Mutating a nanobody against ribosomal protein eL38

The target is large ribosomal subunit protein eL38 from Panagrolaimus.

Target sequence, possibly a single domain: MCKSRISNMPREVKEVKEFLILSRRKDAKYVTVKQNPDNVKFKLRCSKCLHTLVLKDKEKAGKFQSSLPKTLSIRYLK

Starting nanobody sequence: QVQLQESGGGTVQPGGSLKLSCSAAPELTSPNIVMGWFRQAPGQEREFVAGIDNLFGDTYYADSVKGRFTISRDNAMNAVYLQMNSVKAEDTAVYYCAAGDLLADYRDPAGVAYWGQGTQVTVSS

A model of the two together, with the target as the first chain:
Amino acid sequence: MCKSRISNMPREVKEVKEFLILSRRKDAKYVTVKQNPDNVKFKLRCSKCLHTLVLKDKEKAGKFQSSLPKTLSIRYLK
Amino acid sequence: QVQLQESGGGTVQPGGSLKLSCSAAPELTSPNIVMGWFRQAPGQEREFVAGIDNLFGDTYYADSVKGRFTISRDNAMNAVYLQMNSVKAEDTAVYYCAAGDLLADYRDPAGVAYWGQGTQVTVSS
């Protein structure tokens, strides 16, 4: 997904299943969850890239969070 | 122990309806699970019929059953149903409840992690 070793630019992931695939990679470190008034953002930190998924349905976002590997740390933005 | 238990099979006339049920053990409530149905006619390989995921409840159908069969899920009962309408002779088969990972190929029997014992559906004229 990341094409450059030196790039830390965020990359938006449009599909839930693509984000799940990335979250199961061995270089996936943690997920940051940001609750906004009209969406929930999931930010997956991998070694060289930050992947962002935006879900506008907050109920679906809650279910999706439960699908992430239990080995990943979940962090919440204040 | 993870278990899938089918019920509802039987004999039905062409053009008729039948509803299959599958009860799943509590271990199969994860959002990462897709549950569904495969079928096997004599001399044929098991073929995908319909599936429903636990994540968002998205449904998937083989082309041969679209518009005639409907899959649904009851989260409280941890059960999956297959409503078979407008049945045809070609629908005669043993129907198997199946469960697997959301990221597996739901159409491929090799991607199924758990199988039920099967229930016979016979469409007889």
């Amino acid at each position: 997904m990341c094409k450059s070793r030196i790039s830390n630019m965020p990359r938006e992931v449009k599909e839930v299943k693509e984000f799940l695939i990335l979250s199961r990679r061995k270089d996936a470190k943690y997920v940051t969850v940001k609750q906004n008034p009209d969406n929930v953002k999931f930010k997956l930190r991998c070694s060289k890239c930050l992947h962002t998924l935006v879900l506008k349905d907050k109920e679906k976002a809650g279910k999706f969070q439960s699908s992430l590997p239990k080995t990943l740390s979940i962090r919440y933005l204040k | 122990q993870v278990q899938l238990q089918e019920s509802g099979g039987g004999t039905v006339q062409p053009g008729g309806s039948l509803k299959l049920s599958c009860s799943a053990a509590p271990e199969l409530t994860s959002p990462n699970i897709v549950m569904g149905w495969f079928r096997q006619a004599p001399g044929q390989e098991r073929e995908f019929v319909a599936g429903i995921d636990n994540l968002f409840g998205d449904t998937y159908y083989a082309d041969s059953v679209k518009g005639r069969f409907t899959i649904s899920r009851d989260n409280a009962m941890n059960a999956v149903y297959l409503q078979m309408n407008s049945v045809k002779a070609e629908d005669t088969a043993v129907y198997y409840c199946a469960a697997g990972d959301l990221l597996a190929d739901y159409r491929d029997p090799a991607g199924v992690a758990y199988w039920g014992q099967g229930t016979q559906v016979t469409v007889s004229s």

Nothing here is measured experimentally; all structures and binding effects are computational predictions.

The first design carries N32S in the nanobody's CDR1, with residues numbered sequentially along each chain. N32 rests against target S67 and hydrogen bonds to its backbone. Assessed for binding, the variant is predicted to bind far less strongly than the starting design, which remains the running best. It has no reliably modelled pose. Serine is polar but shorter than asparagine, and may fail to reach the target backbone.

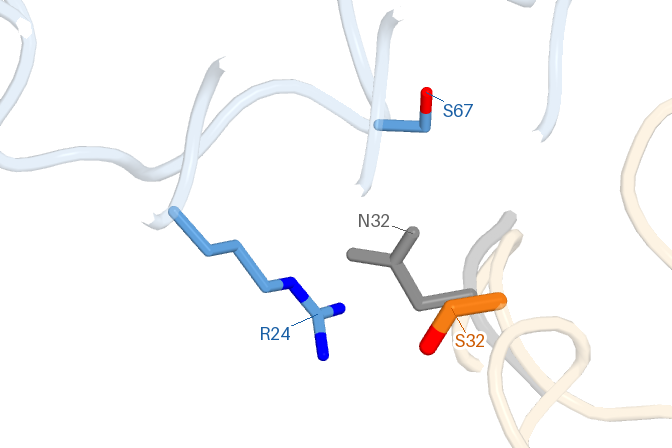
N32S near target R24 and S67, with the old side chain in gray, the new one in orange and target residues in blue. These views use one predicted model apiece and draw its polar contacts as dashes; only those that persist from model to model count as bonds in the text.

In CDR3, L102 lies against target K17. After L102Y, the predicted affinity is lower. The placement of the nanobody becomes uncertain, so the tyrosine's contacts are unknown. A large aromatic ring may fit beside the lysine less easily than a compact aliphatic group does.

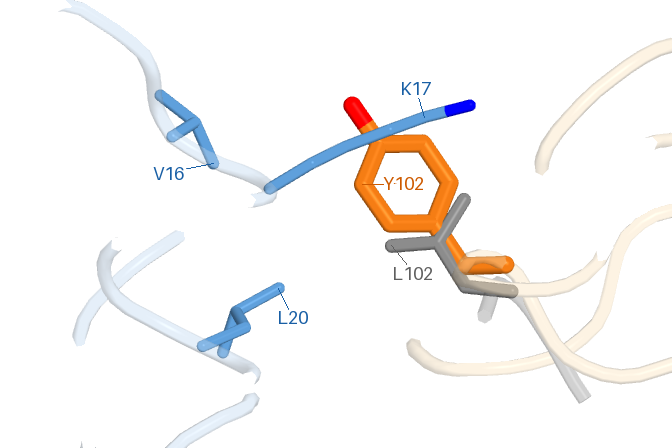
L102Y with target V16, K17 and L20.

N32I returns to the asparagine that bonds to the backbone of target S67. Its computed effect on binding, judged against the running best, is a reduction. Isoleucine only grazes target L20, R24 and S67, and binder D101 loses its salt bridge to target R24. The isoleucine side chain cannot hydrogen bond; taken with serine, it suggests that this position needs both the reach and the polarity of the amide.

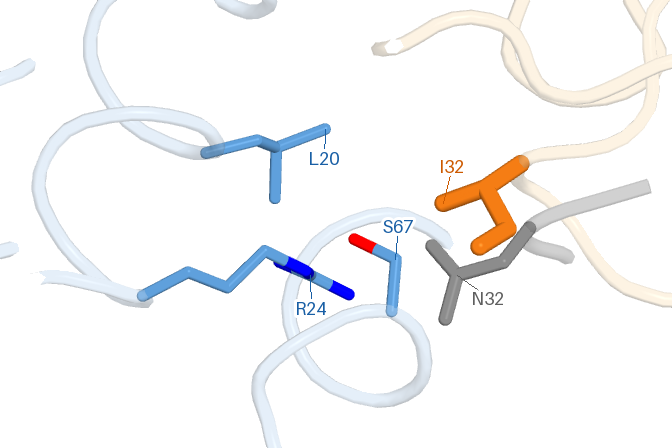
N32I with target L20, R24 and S67.

The next design pairs P31G with D101R. P31 in CDR1 sits against target S66 and S67, while D101 in CDR3 forms the salt bridge to target R24. The variant is predicted to bind far less strongly than the running best, and no dependable pose emerges. Arginine would face a like charge, and glycine could loosen a loop that proline stiffens, but their effects cannot be separated here.

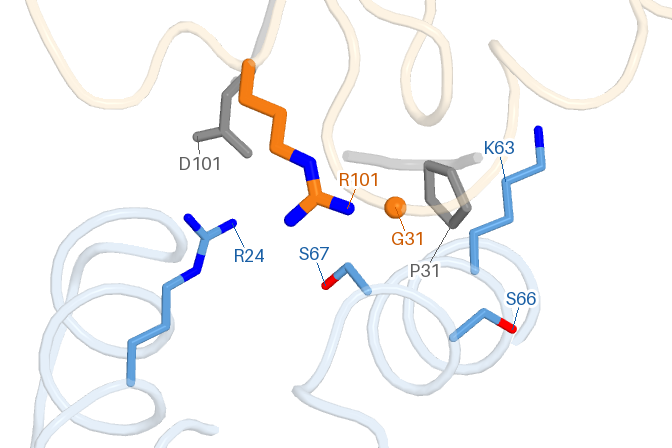
P31G and D101R laid onto the earlier design's pose, with target R24, K63, S66 and S67.

G100L and L102I both fall in CDR3, where G100 has no steady contact with the target and L102 leans on target K17. After these mutations, the predicted affinity is higher, and both are carried forward in a new running best. I102 still meets target K17, and L100 makes no lasting contact, so the contacts do not explain the gain. Replacing a flexible glycine and adding a beta-branched residue might steady the loop, though neither mutation can be credited alone.

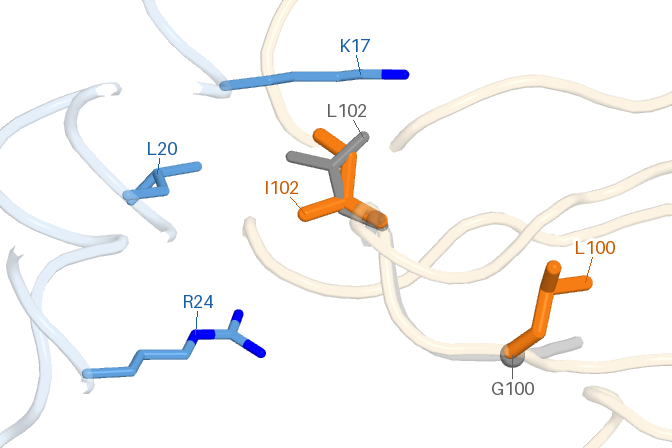
G100L and L102I with target K17, L20 and R24.

N32S is now combined with I102D, changing the residues that touch target S67 and K17, respectively. The modelled effect on binding is a large reduction, with no trustworthy pose. N32S has already been costly alone, so the result says little about aspartate, except that a possible charge pair with target K17 does not rescue the design.

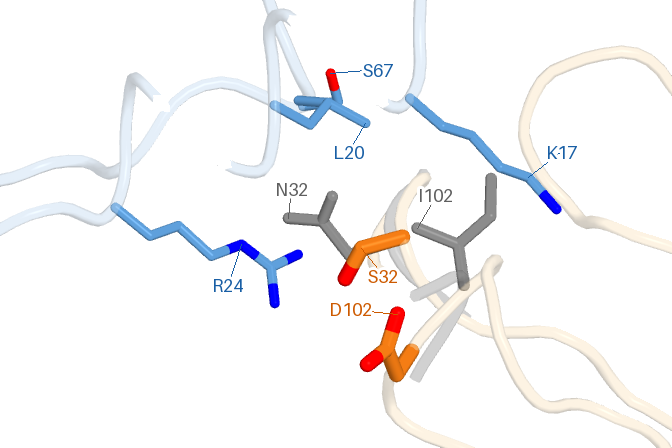
N32S and I102D laid onto the earlier design's pose, with target K17, L20, R24 and S67.

In CDR2, L55D replaces a leucine lying along target K63, and Y60W replaces a tyrosine that just brushes target K17. This variant is expected to bind far less strongly than the running best. Its position on the target is unresolved. Lysine offers a hydrocarbon stem as well as a charged tip, and aspartate would probably cover that stem poorly; the bulk of tryptophan may also interfere.

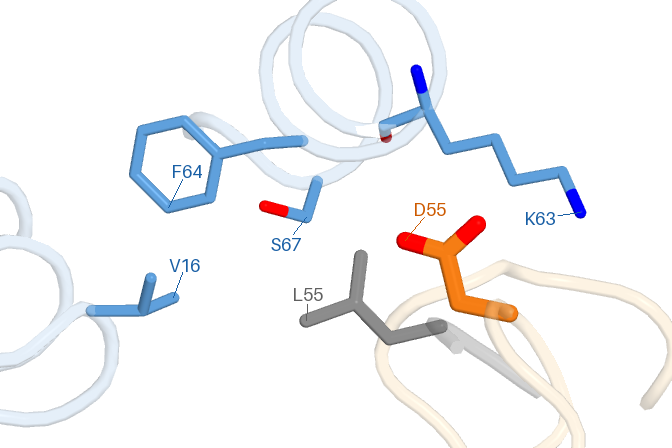
L55D laid onto the earlier design's pose, with target V16, K63, F64 and S67.

I33 in CDR1 makes no persistent contact with the target. After I33Y, the computed affinity is lower. Tyrosine also stays clear of the target, leaving the loss unexplained by contacts. The larger ring might disturb the loop that presents binder N32.

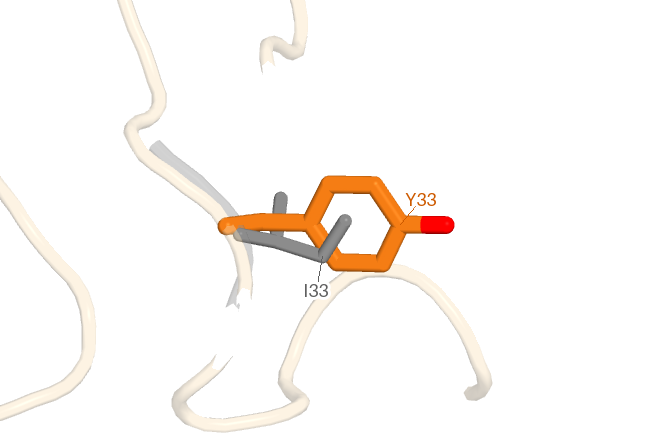
I33Y, with no target residue close enough to be drawn.

D53E lengthens an acidic CDR2 side chain that has no steady partner on the target. Its predicted effect on binding, judged against the running best, is an improvement, and the mutation is kept. E53 forms a salt bridge with target K17. Because the charge is unchanged, the likely reason is reach: an extra methylene group brings the carboxylate within range of the lysine's amino group.

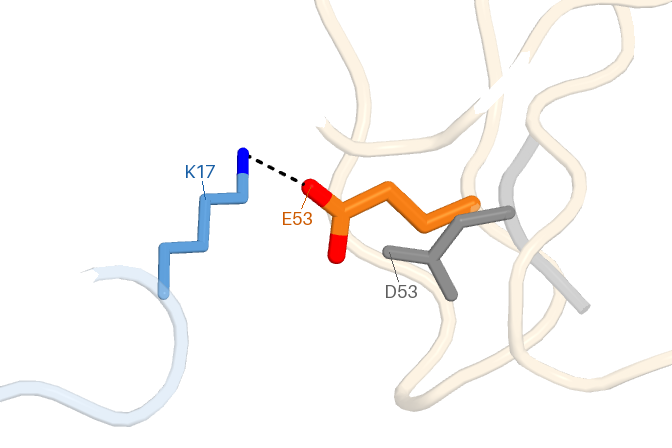
D53E with target K17.

The next design carries L55I and D101G. In the running best, L55 lies against target K63 and makes a backbone hydrogen bond to it, while D101 pairs with target R24. The variant is predicted to bind far less strongly, and cannot be placed with confidence. Glycine removes the charge needed for the salt bridge, a plausible cause, although the altered branching at position 55 may contribute.

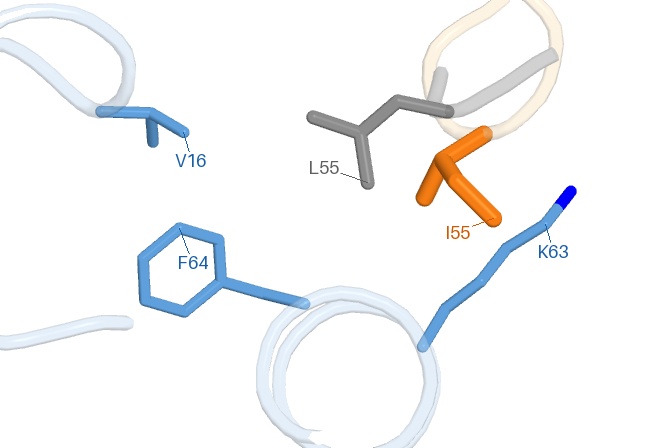
L55I laid onto the earlier design's pose, with target V16, K63 and F64.

Y60R and L103I come together. Y60 now hydrogen bonds to target K17, and L103 in CDR3 nestles among target K17, L20, I21 and R24. After these mutations, the modelled affinity is lower. R60 has no steady contact, and I103 loses target L20 while keeping its other neighbors. Binder L55 gains contact with target F64, but target K17 loses both its salt bridge with binder E53 and its packing with binder I102. Arginine may repel that lysine or compete for the glutamate, and isoleucine may fit the helix surface less fully than leucine.

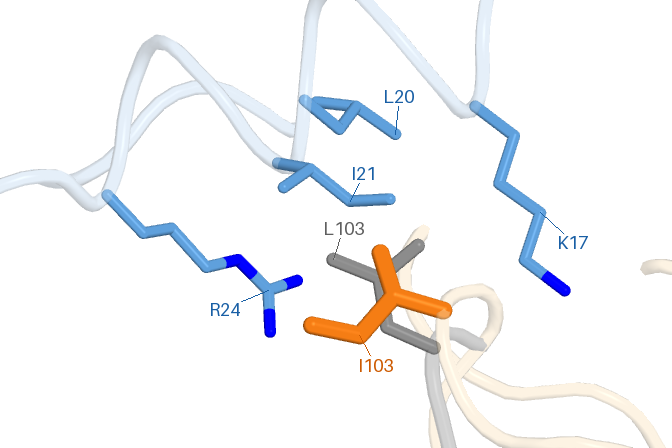
L103I with target K17, L20, I21 and R24.

F56Q replaces a CDR2 ring resting on target K60, and the accompanying D101S replaces the acidic partner of target R24. Their computed effect on binding is a large reduction, and no reliable pose is found. Losing the charge pair is a likely cause. Glutamine also offers less nonpolar surface than phenylalanine, but its share of the loss is unknown.

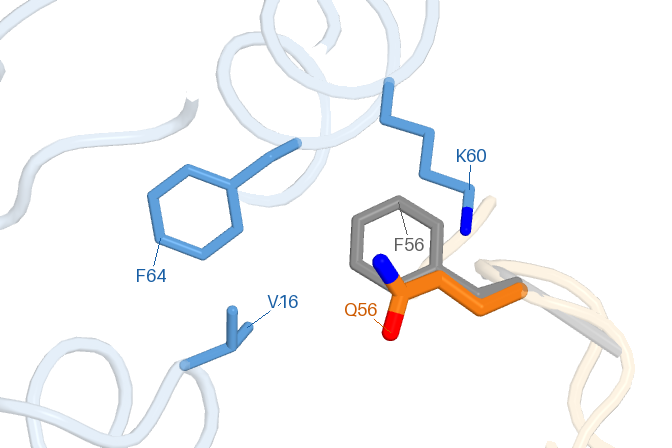
F56Q laid onto the earlier design's pose, with target V16, K60 and F64.

D101I and L103I alter the aspartate paired with target R24 and the leucine seated among target K17, L20, I21 and R24. The variant is expected to bind far less strongly than the running best. Its contacts cannot be assigned with confidence. The earlier design containing L103I suffers less, which points toward the missing carboxylate, although the comparison does not isolate it.

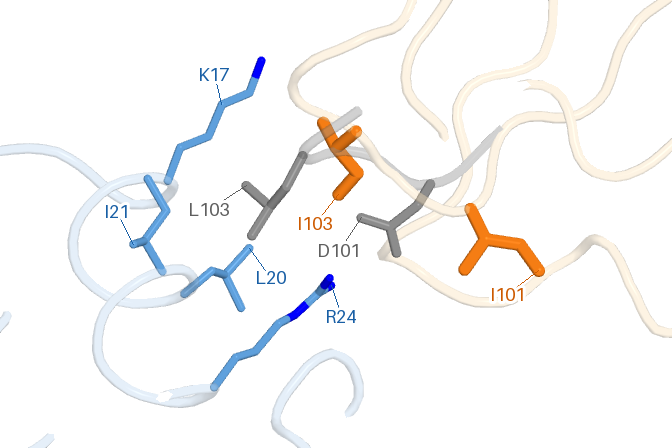
D101I and L103I laid onto the earlier design's pose, with target K17, L20, I21 and R24.

N54 in CDR2 makes a backbone hydrogen bond to target K63. After N54W, the predicted affinity is much lower. Tryptophan has no sustained contact with the target. Even a backbone bond can depend on the side chain: asparagine readily adopts turn conformations that suit tryptophan poorly, so the loop may have changed shape.

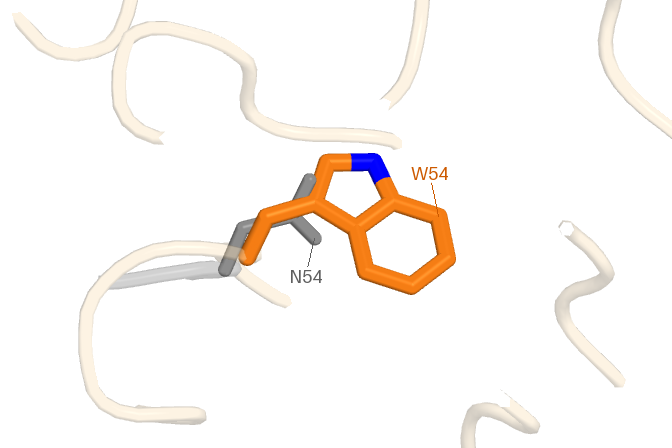
N54W, with no target residue near enough to be drawn.

L100G restores the original glycine in CDR3, while R107D reverses a charge further along the loop. Neither L100 nor R107 steadily touches the target. The modelled effect on binding, judged against the running best, is a reduction. The new residues make no steady contact either, so the contacts offer no explanation. The result fits a role for L100 in supporting the loop, but R107D could equally be responsible.

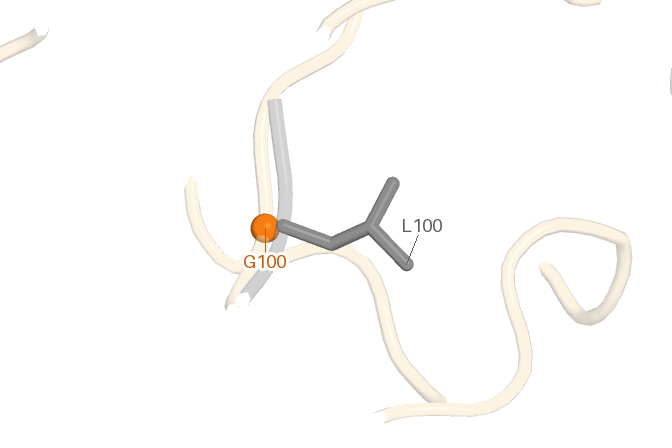
L100G, with no target residue within drawing range.

F56L and L103D change the ring that rests on target K60 and the leucine that touches target K17, L20, I21 and R24. The variant is predicted to bind far less strongly than the running best, and its placement is uncertain. Although two of the leucine's neighbors are basic, a carboxylate pressed against target L20 and I21 would probably shed water at a cost while providing little nonpolar packing. The smaller side chain at position 56 may add to the loss.

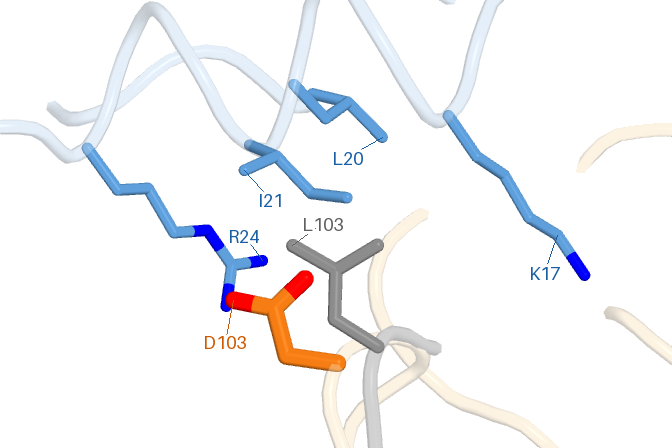
L103D laid onto the earlier design's pose, with target K17, L20, I21 and R24.

The next design combines N32Y with E53D. N32 now hydrogen bonds to target R24 in addition to its contacts with target S67, and E53 pairs with target K17. After these mutations, the computed affinity is much lower, with no well-defined pose. Tyrosine is probably too large to take over the amide's bonds, and aspartate is the shorter residue that earlier made no salt bridge, so both may contribute.

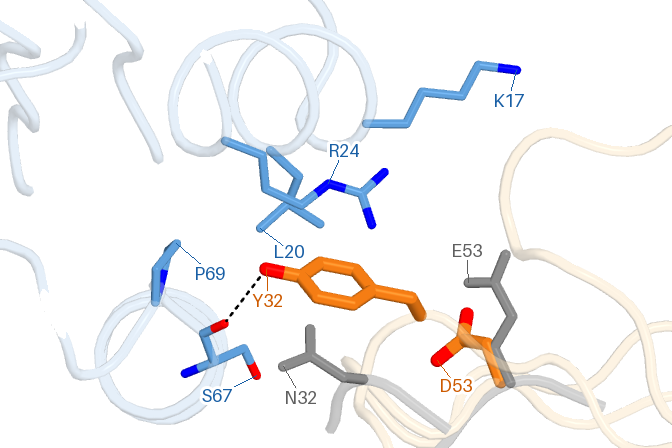
N32Y and E53D with target K17, L20, R24, S67 and P69.

S30D and V34T alter two CDR1 residues, neither of which keeps in contact with the target. Their predicted effect on binding, judged against the running best, is an improvement, and both are carried forward. D30 and T34 make no lasting contact either, so the gain has no direct explanation at the interface. An added negative charge might favor this lysine- and arginine-rich surface from a distance, or the pair might adjust the loop around binder P31 and N32. Their separate contributions are unknown.

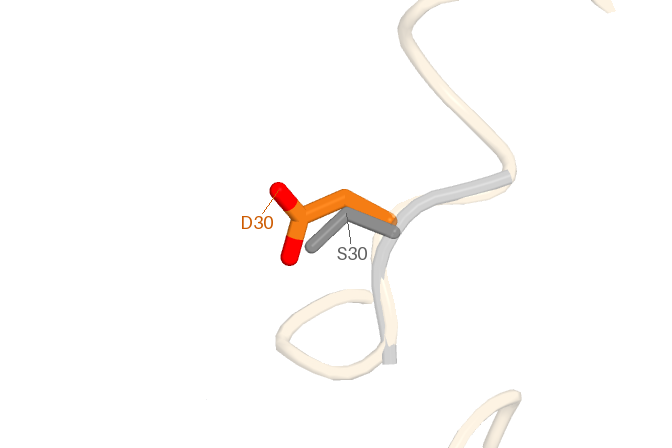
S30D, with no target residue close enough to be drawn.

D101S now appears alone, replacing the aspartate that pairs with target R24. The variant is expected to bind far less strongly than the running best. Serine finds no steady partner on the target. Binder L55 also loses its backbone hydrogen bond to target K63, and binder L103 loses contact with target L20. This single mutation suggests that the salt bridge helps hold the wider interface in place, consistent with the large predicted losses in every earlier design that replaces D101.

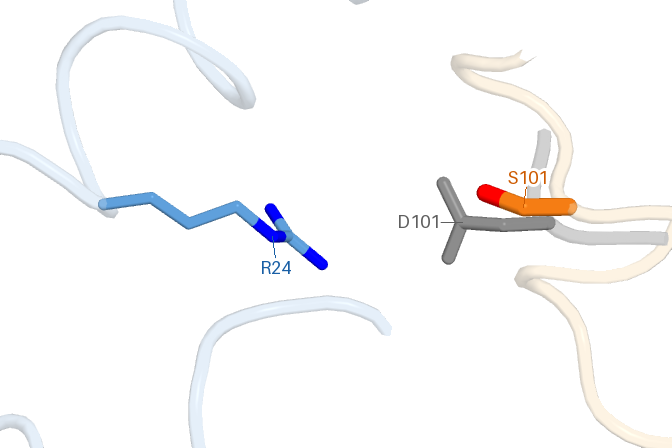
D101S with target R24.

The best design overall carries S30D, V34T, D53E, G100L and L102I. It is predicted to bind far more strongly than the starting nanobody, and its interface is modelled with confidence.

Final nanobody sequence: QVQLQESGGGTVQPGGSLKLSCSAAPELTDPNITMGWFRQAPGQEREFVAGIENLFGDTYYADSVKGRFTISRDNAMNAVYLQMNSVKAEDTAVYYCAALDILADYRDPAGVAYWGQGTQVTVSS

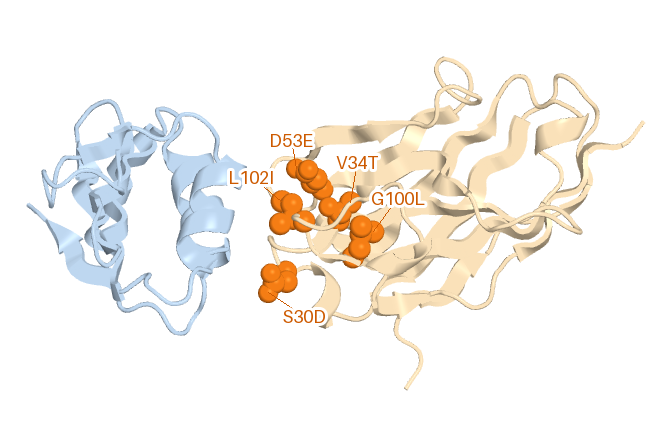
The whole final complex, with the target in pale blue, the binder in pale orange and the side chains that differ from the start as orange spheres.

The predictions favor a binder that meets this target's basic helices with well-placed acidic groups and covers the adjoining hydrocarbon surface with nonpolar side chains. On the binder, that means aspartate at 101 to pair with target R24, and glutamate at 53, long enough to reach target K17. The same lysine hydrogen bonds with binder Y60 and lies against an aliphatic side chain at 102. Leucine at 103 spans target K17, L20, I21 and R24, while binder L55 covers target K63 and F64, and binder F56 covers target V16 and K60. Asparagine at 32 links target R24 to the backbone of target S67, with binder P31 resting alongside. The preferences at 31, 55, 56, 60 and 103 are less certain, because these positions change only in double mutants.

The predictions disfavor removing the charge at 101, replacing the amide at 32, and putting large aromatic rings at 33, 54 or 102. More tentatively, they disfavor aspartate at the packing positions 55 and 103, even with a target lysine nearby. They also favor keeping D30, T34 and L100, which belong to improved designs although none steadily touches the target and none is tested alone.